The target was a TRCF (transcription-repair coupling factor) domain-containing protein from Enterobacteriaceae, and the sequence used may represent a single domain of it. Its site was a mostly helical surface on which acidic and basic side chains surrounded a small hydrophobic patch. The binder was a 114-residue nanobody (VHH).

Target sequence: PALIPEDYLPDVHARLILYKRIANAPDEEGLRELQVEMIDRFGLLPDPAKNLMRLTLLKLQAEKLGILKVDAGPQGGRIEFAADTQVDPLVG

Starting design: QVQLVESGGGLVQAEGSLRLSCLVSGDIFRDAFLGWYRQAPGKQREFVARILSSGKTKYADSVRGRFTISKDNSKKTLYLQMGSLQPEDTAVYYCRLILDDQYWGQGTQVTVSS

Residues are numbered sequentially along each chain, without an antibody numbering scheme. All structures were predicted, and every binding outcome was computed from their interfaces rather than measured.

The site comprised target E29, R32, E33, Q35, V36, I39, D40, K50 and R54 in helices, and L44 in a loop. In the starting design, F33 of the binder's CDR1 lay against target R32 and V36. In CDR2, R50 formed a salt bridge with target E33, while L52 rested on target E29 and K56 paired with its charge. In CDR3, R96, D100 and D101 formed salt bridges with target D40, R54 and K50, respectively. The same loop placed I98 against target V36 and I39, placed Q102 against target L44, and made backbone hydrogen bonds from L99 to target R32 and Q35.

Each step applied an edit to the template, meaning the best design up to that point, and was judged against it. All edits were in the binder.

Step 1, I98→V in CDR3, was predicted to bind far better. The isoleucine had touched target V36 and I39, whereas the valine lay against Q35 and V36. Valine keeps the branched, hydrophobic character of isoleucine with one carbon fewer, which may have let the loop settle more comfortably against the helix. The edit was carried forward in the new template.

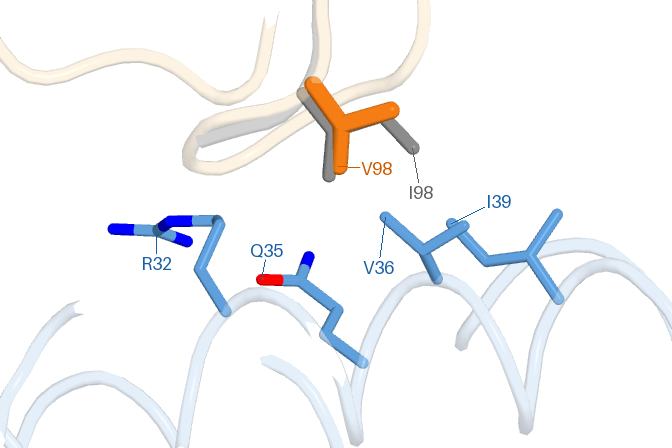
I98→V near target R32, Q35, V36 and I39, with the old side chain in gray, the new one in orange and target residues in blue, as in all close-ups. The close-ups each come from a single predicted structure, whose polar contacts are dashed; the text follows the consensus of the predictions, so the two can differ.

In step 2, L52→F in CDR2 came out behind in the prediction. Leucine had rested on target E29, and the ring reached both E29 and E33. Binder K58 also gained contact with target E33, including a salt bridge, but binder L99 no longer packed against target R32. The added contacts brought no net benefit, perhaps because the larger ring shifted the fit elsewhere. The template kept leucine.

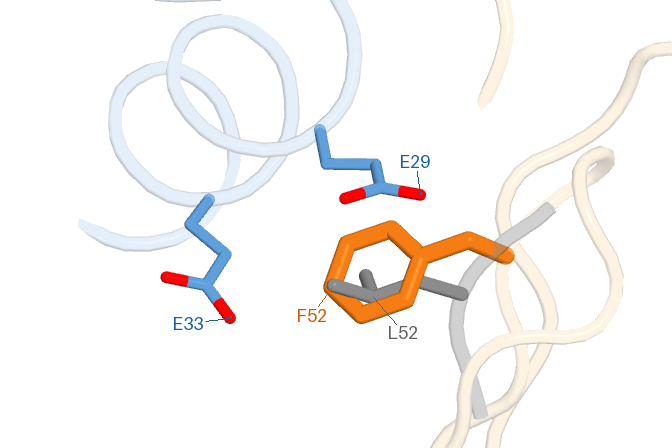
L52→F beside target E29 and E33.

Step 3 tested L52→E, and the predicted effect was strongly negative. The variant could not be placed reliably on the target, so it had no contacts to compare. A carboxylate in place of the leucine that had touched target E29 would probably be repelled by that residue and by nearby E33.

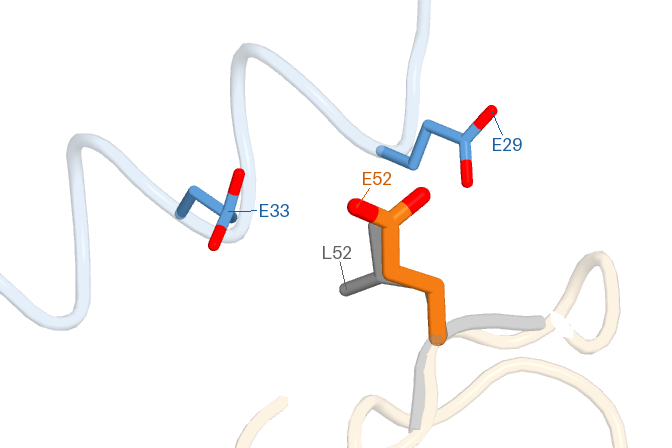
L52→E laid onto the template's pose, with target E29 and E33.

With R96→K in CDR3, step 4 was predicted to bind much more weakly. Arginine had formed a salt bridge with target D40, and the lysine variant gave no dependable binding geometry. Since the positive charge was preserved, the result suggested a need for arginine's longer reach or its flat guanidinium group, which can donate several hydrogen bonds to a carboxylate.

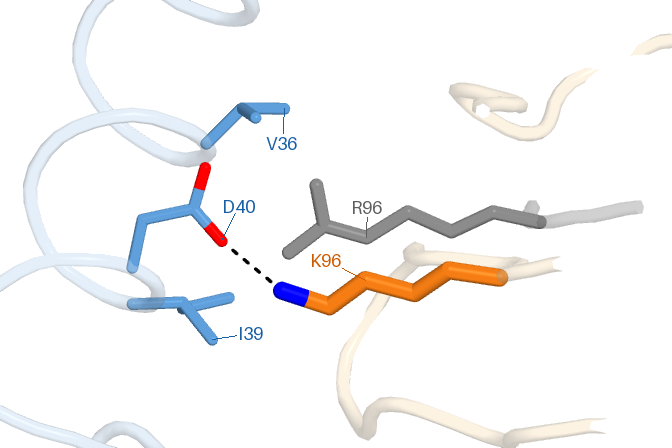
R96→K with target V36, I39 and D40.

L52→Y, in step 5, came out far behind in the prediction. Tyrosine extended the leucine's contact with target E29 to E33, and also hydrogen bonded to E33. These contacts did not account for the loss. As with phenylalanine, an aromatic ring may have been too bulky here, even with an additional polar interaction.

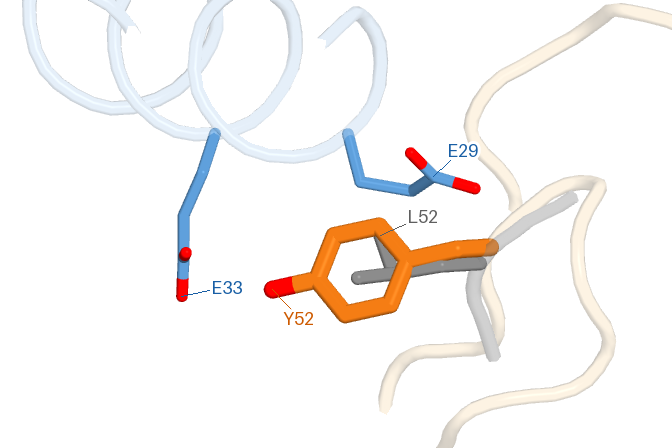
L52→Y next to target E29 and E33.

Step 6 introduced V98→S, which was predicted to bind far worse. Valine had lain against target Q35 and V36, but with serine the placement of the nanobody was uncertain. A small hydroxyl-bearing side chain offers little nonpolar surface and is costly to remove from water, so it was probably a poor partner for V36.

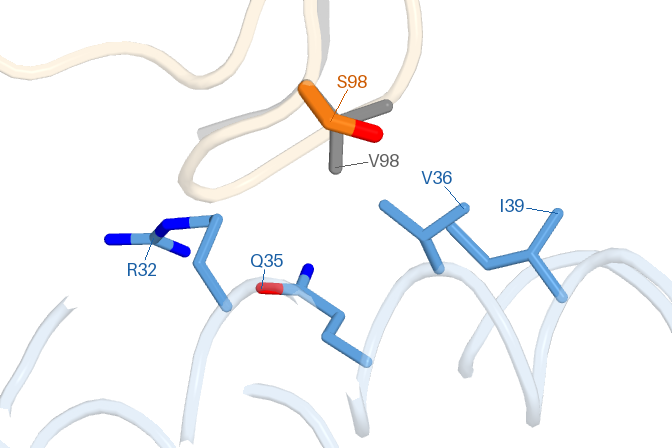
V98→S overlaid on the template's pose, with target R32, Q35, V36 and I39.

For R96→Y in step 7, the predicted effect was negative by a wide margin. No trustworthy complex emerged. Tyrosine can donate a hydrogen bond but carries no positive charge, so it could not reproduce the salt bridge to target D40. Together with the lysine result, this pointed to a need for both charge and a particular shape.

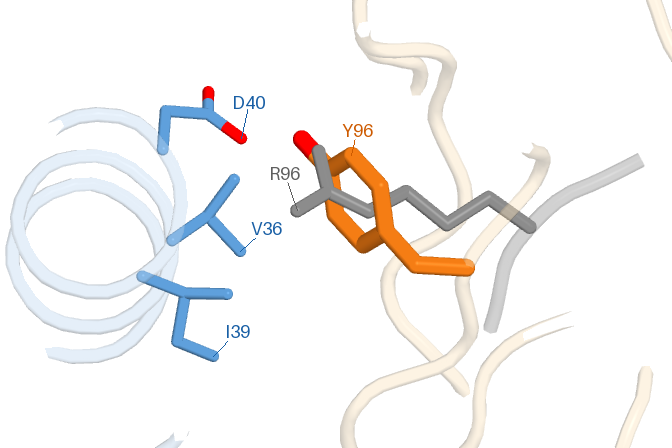
R96→Y near target V36, I39 and D40.

Step 8 moved to CDR1 with F33→I and was predicted to bind much more weakly. The phenylalanine had covered target R32 and V36, while the isoleucine variant lacked a well-defined position on the target. Isoleucine is also hydrophobic, so the missing feature was more likely the broad, flat face of the ring.

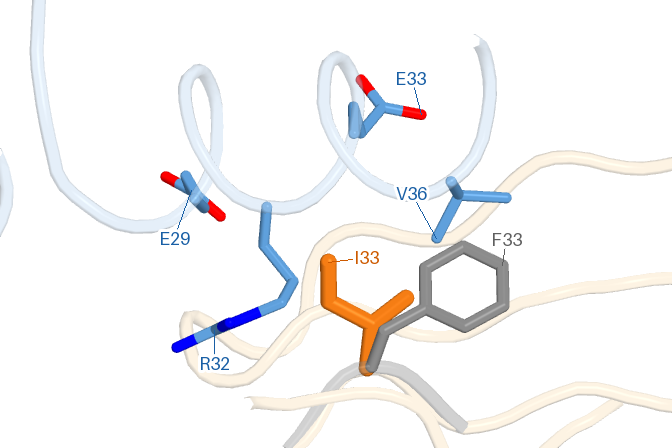
F33→I superimposed on the template's pose, with target E29, R32, E33 and V36.

In step 9, F33→V fell far behind the template in the prediction. Valine still touched target R32 and V36, and binder Y37 gained a hydrogen bond to target D40, so the contacts alone did not explain the decline. A much smaller side chain can meet the same neighbors while burying less of their surface, which may have happened here.

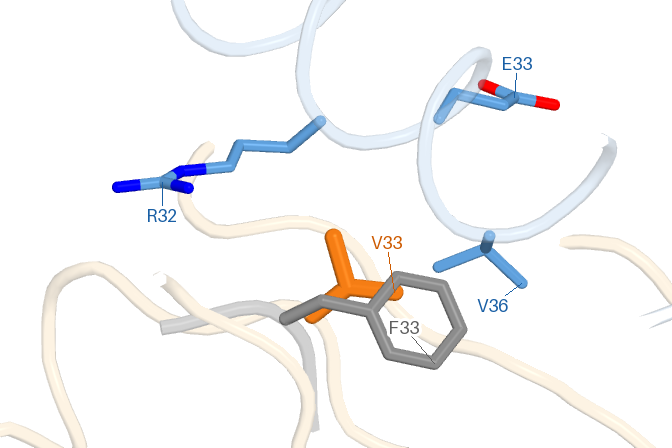
F33→V with target R32, E33 and V36.

The CDR3 edit of step 10, L99→I, was predicted to bind worse. Leucine had packed against target R32, with backbone hydrogen bonds to R32 and Q35. Isoleucine kept the packing and the bond to Q35 but lost the bond to R32. Its branch lies closer to the main chain and may have disturbed the local backbone geometry, showing how a side-chain edit can affect a main-chain interaction.

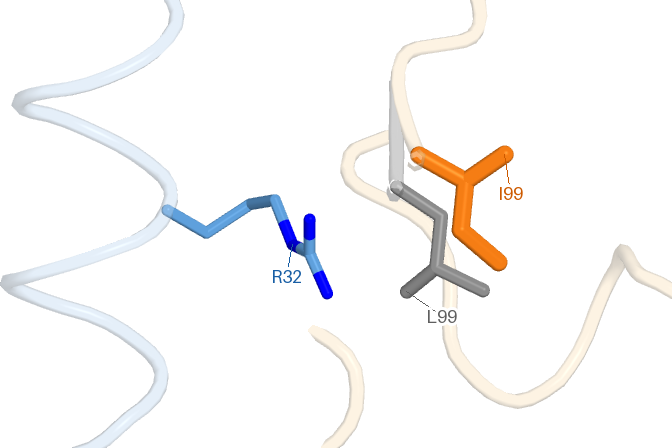
L99→I beside target R32.

Step 11 reversed a charge in CDR2 with R50→E, and the predicted effect was negative. The arginine's salt bridge to target E33 disappeared, and the glutamate made no consistent contact with the target. Binder L99 also lost its packing against target R32. An acid was presumably unsuited to this acidic part of the helix, although the penalty was smaller than for the edits at binder R96.

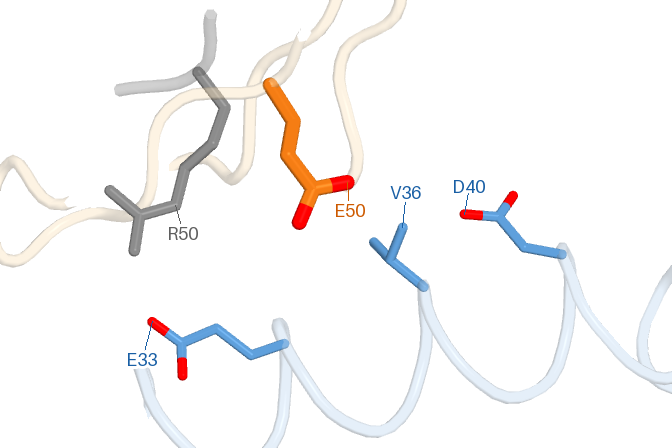
R50→E with target E33, V36 and D40.

L52→D, tested in step 12, was predicted to bind far more weakly. Where leucine had rested on target E29, aspartate left the complex without a reliable arrangement. The shorter acid thus behaved like glutamate, consistent with repulsion from target E29 and E33 and the loss of nonpolar contact.

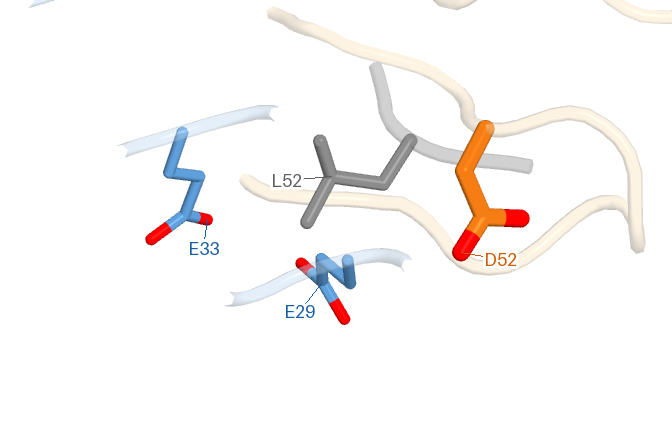
L52→D near target E29 and E33.

Step 13, R96→T, came out far behind in the prediction. Threonine is short and neutral, so it could not replace the salt bridge to target D40, and the modelled binding mode was again uncertain. Basic, aromatic and small polar replacements had now all been predicted to be much poorer than arginine.

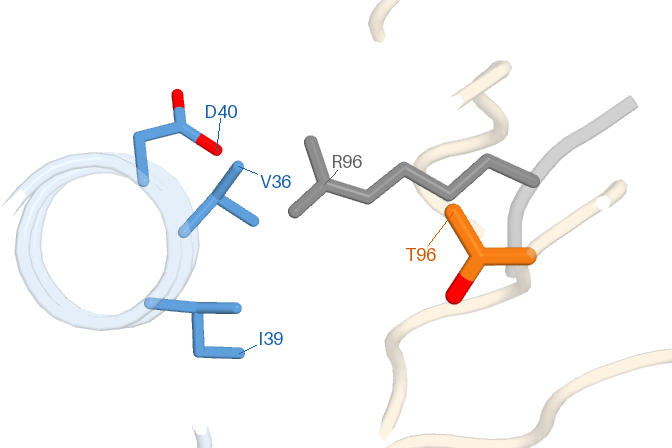
R96→T alongside target V36, I39 and D40.

In step 14, the CDR3 edit D100→G was predicted to bind worse. Removing the side chain removed the salt bridge to target R54. Glycine made a backbone hydrogen bond to target Q35, but neighboring binder L99 lost its backbone bonds to target R32 and Q35. The loss of charge and a more flexible loop could both have contributed.

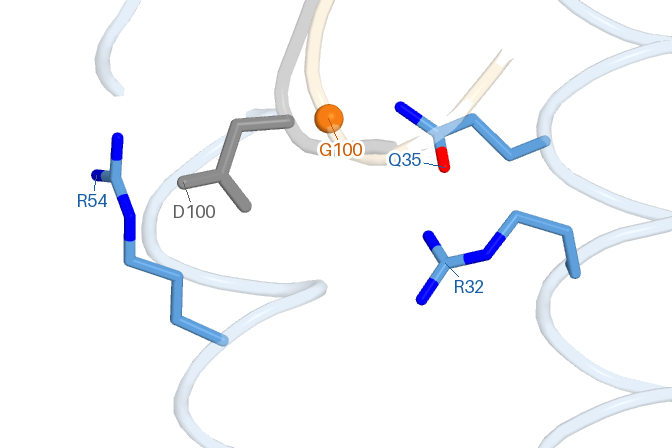
D100→G with target R32, Q35 and R54.

The predicted effect of F33→H in step 15 was strongly negative. The phenylalanine's contact with target R32 and V36 gave way to a complex that could not be modelled with confidence. Histidine is aromatic but smaller and more polar. Read with the isoleucine and valine results, this suggested that the position needed a ring that was both large and hydrophobic.

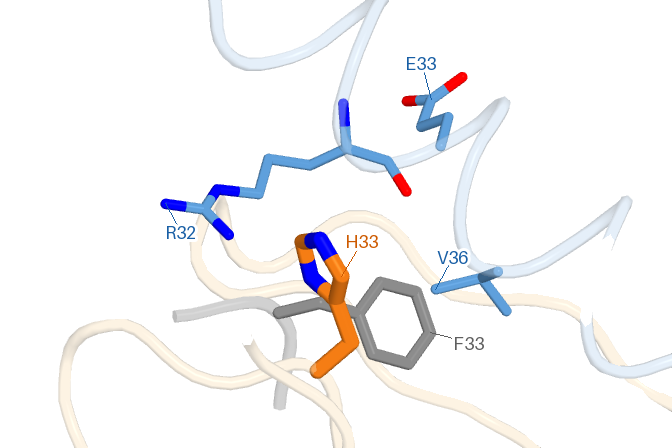
F33→H near target R32, E33 and V36.

Step 16, D100→E, was predicted to bind more tightly. Glutamate kept the salt bridge to target R54 and added a backbone hydrogen bond to target Q35, although binder F33 lost contact with target R32. Unlike glycine, it gained the bond to Q35 without sacrificing the charge pair or the backbone bonds of binder L99. Its extra methylene may have let it reach R54 while the main chain approached the helix. This variant, carrying both V98 and E100, became the template.

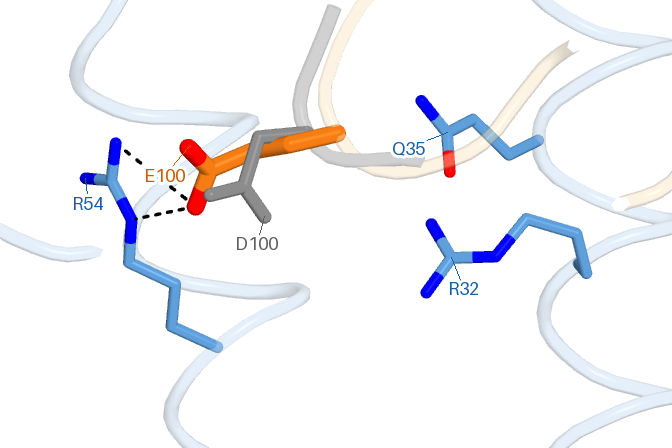
D100→E with target R32, Q35 and R54.

In step 17, V98→A was predicted to bind far worse than that template. Valine had packed against target V36, and the alanine variant had no dependable placement. A lone methyl group was probably too small to maintain that contact. With isoleucine and serine also poorer than valine, the position appeared to have a narrow size preference.

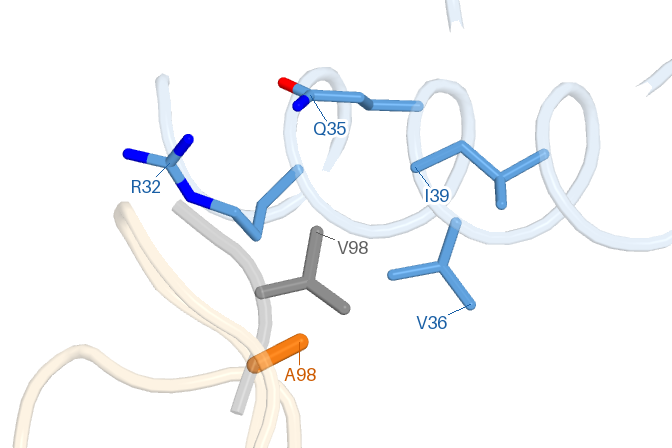
V98→A laid onto the template's pose, with target R32, Q35, V36 and I39.

The best design overall was the template from step 16, I98→V + D100→E. It was predicted to bind far better than the starting design, and its modelled interface was of moderate confidence.

Final design: QVQLVESGGGLVQAEGSLRLSCLVSGDIFRDAFLGWYRQAPGKQREFVARILSSGKTKYADSVRGRFTISKDNSKKTLYLQMGSLQPEDTAVYYCRLVLEDQYWGQGTQVTVSS

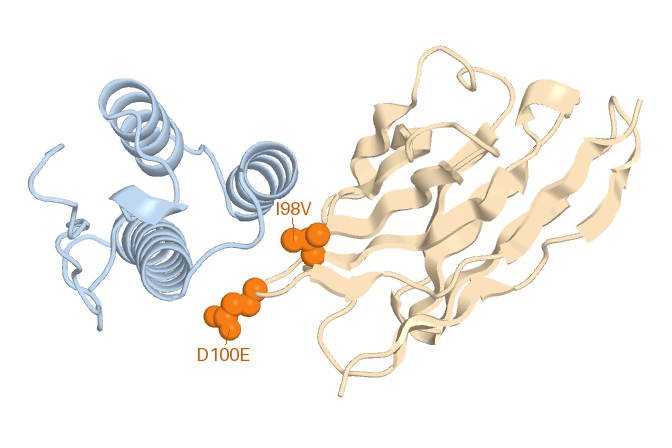
The whole final complex, with the target in pale blue, the binder in pale orange and the side chains that differ from the start as orange spheres.

Overall, the predictions favored a binder that covered target V36 with closely fitted hydrophobic side chains and matched the charges around it. At the center, they preferred phenylalanine at binder position 33 and valine at 98, with leucine at 99 packing against target R32 and its backbone bonded to R32 and Q35. Facing the target's acids, they preferred arginine at 96 for D40, arginine at 50 for E33, and a neutral, nonaromatic leucine at 52 against E29 and E33. Facing target R54, they favored an acid at 100, with glutamate ahead of aspartate.

The final model also paired binder D101 with target K50, placed binder Q102 against target I39 and L44, and hydrogen bonded binder S53 and S54 to target E29, but these positions were not varied. The predictions argued against acids at binder positions 50 and 52, aromatic rings at 52, smaller or more polar side chains at 33 and 98, isoleucine at 99, glycine at 100, and replacing R96 even with lysine.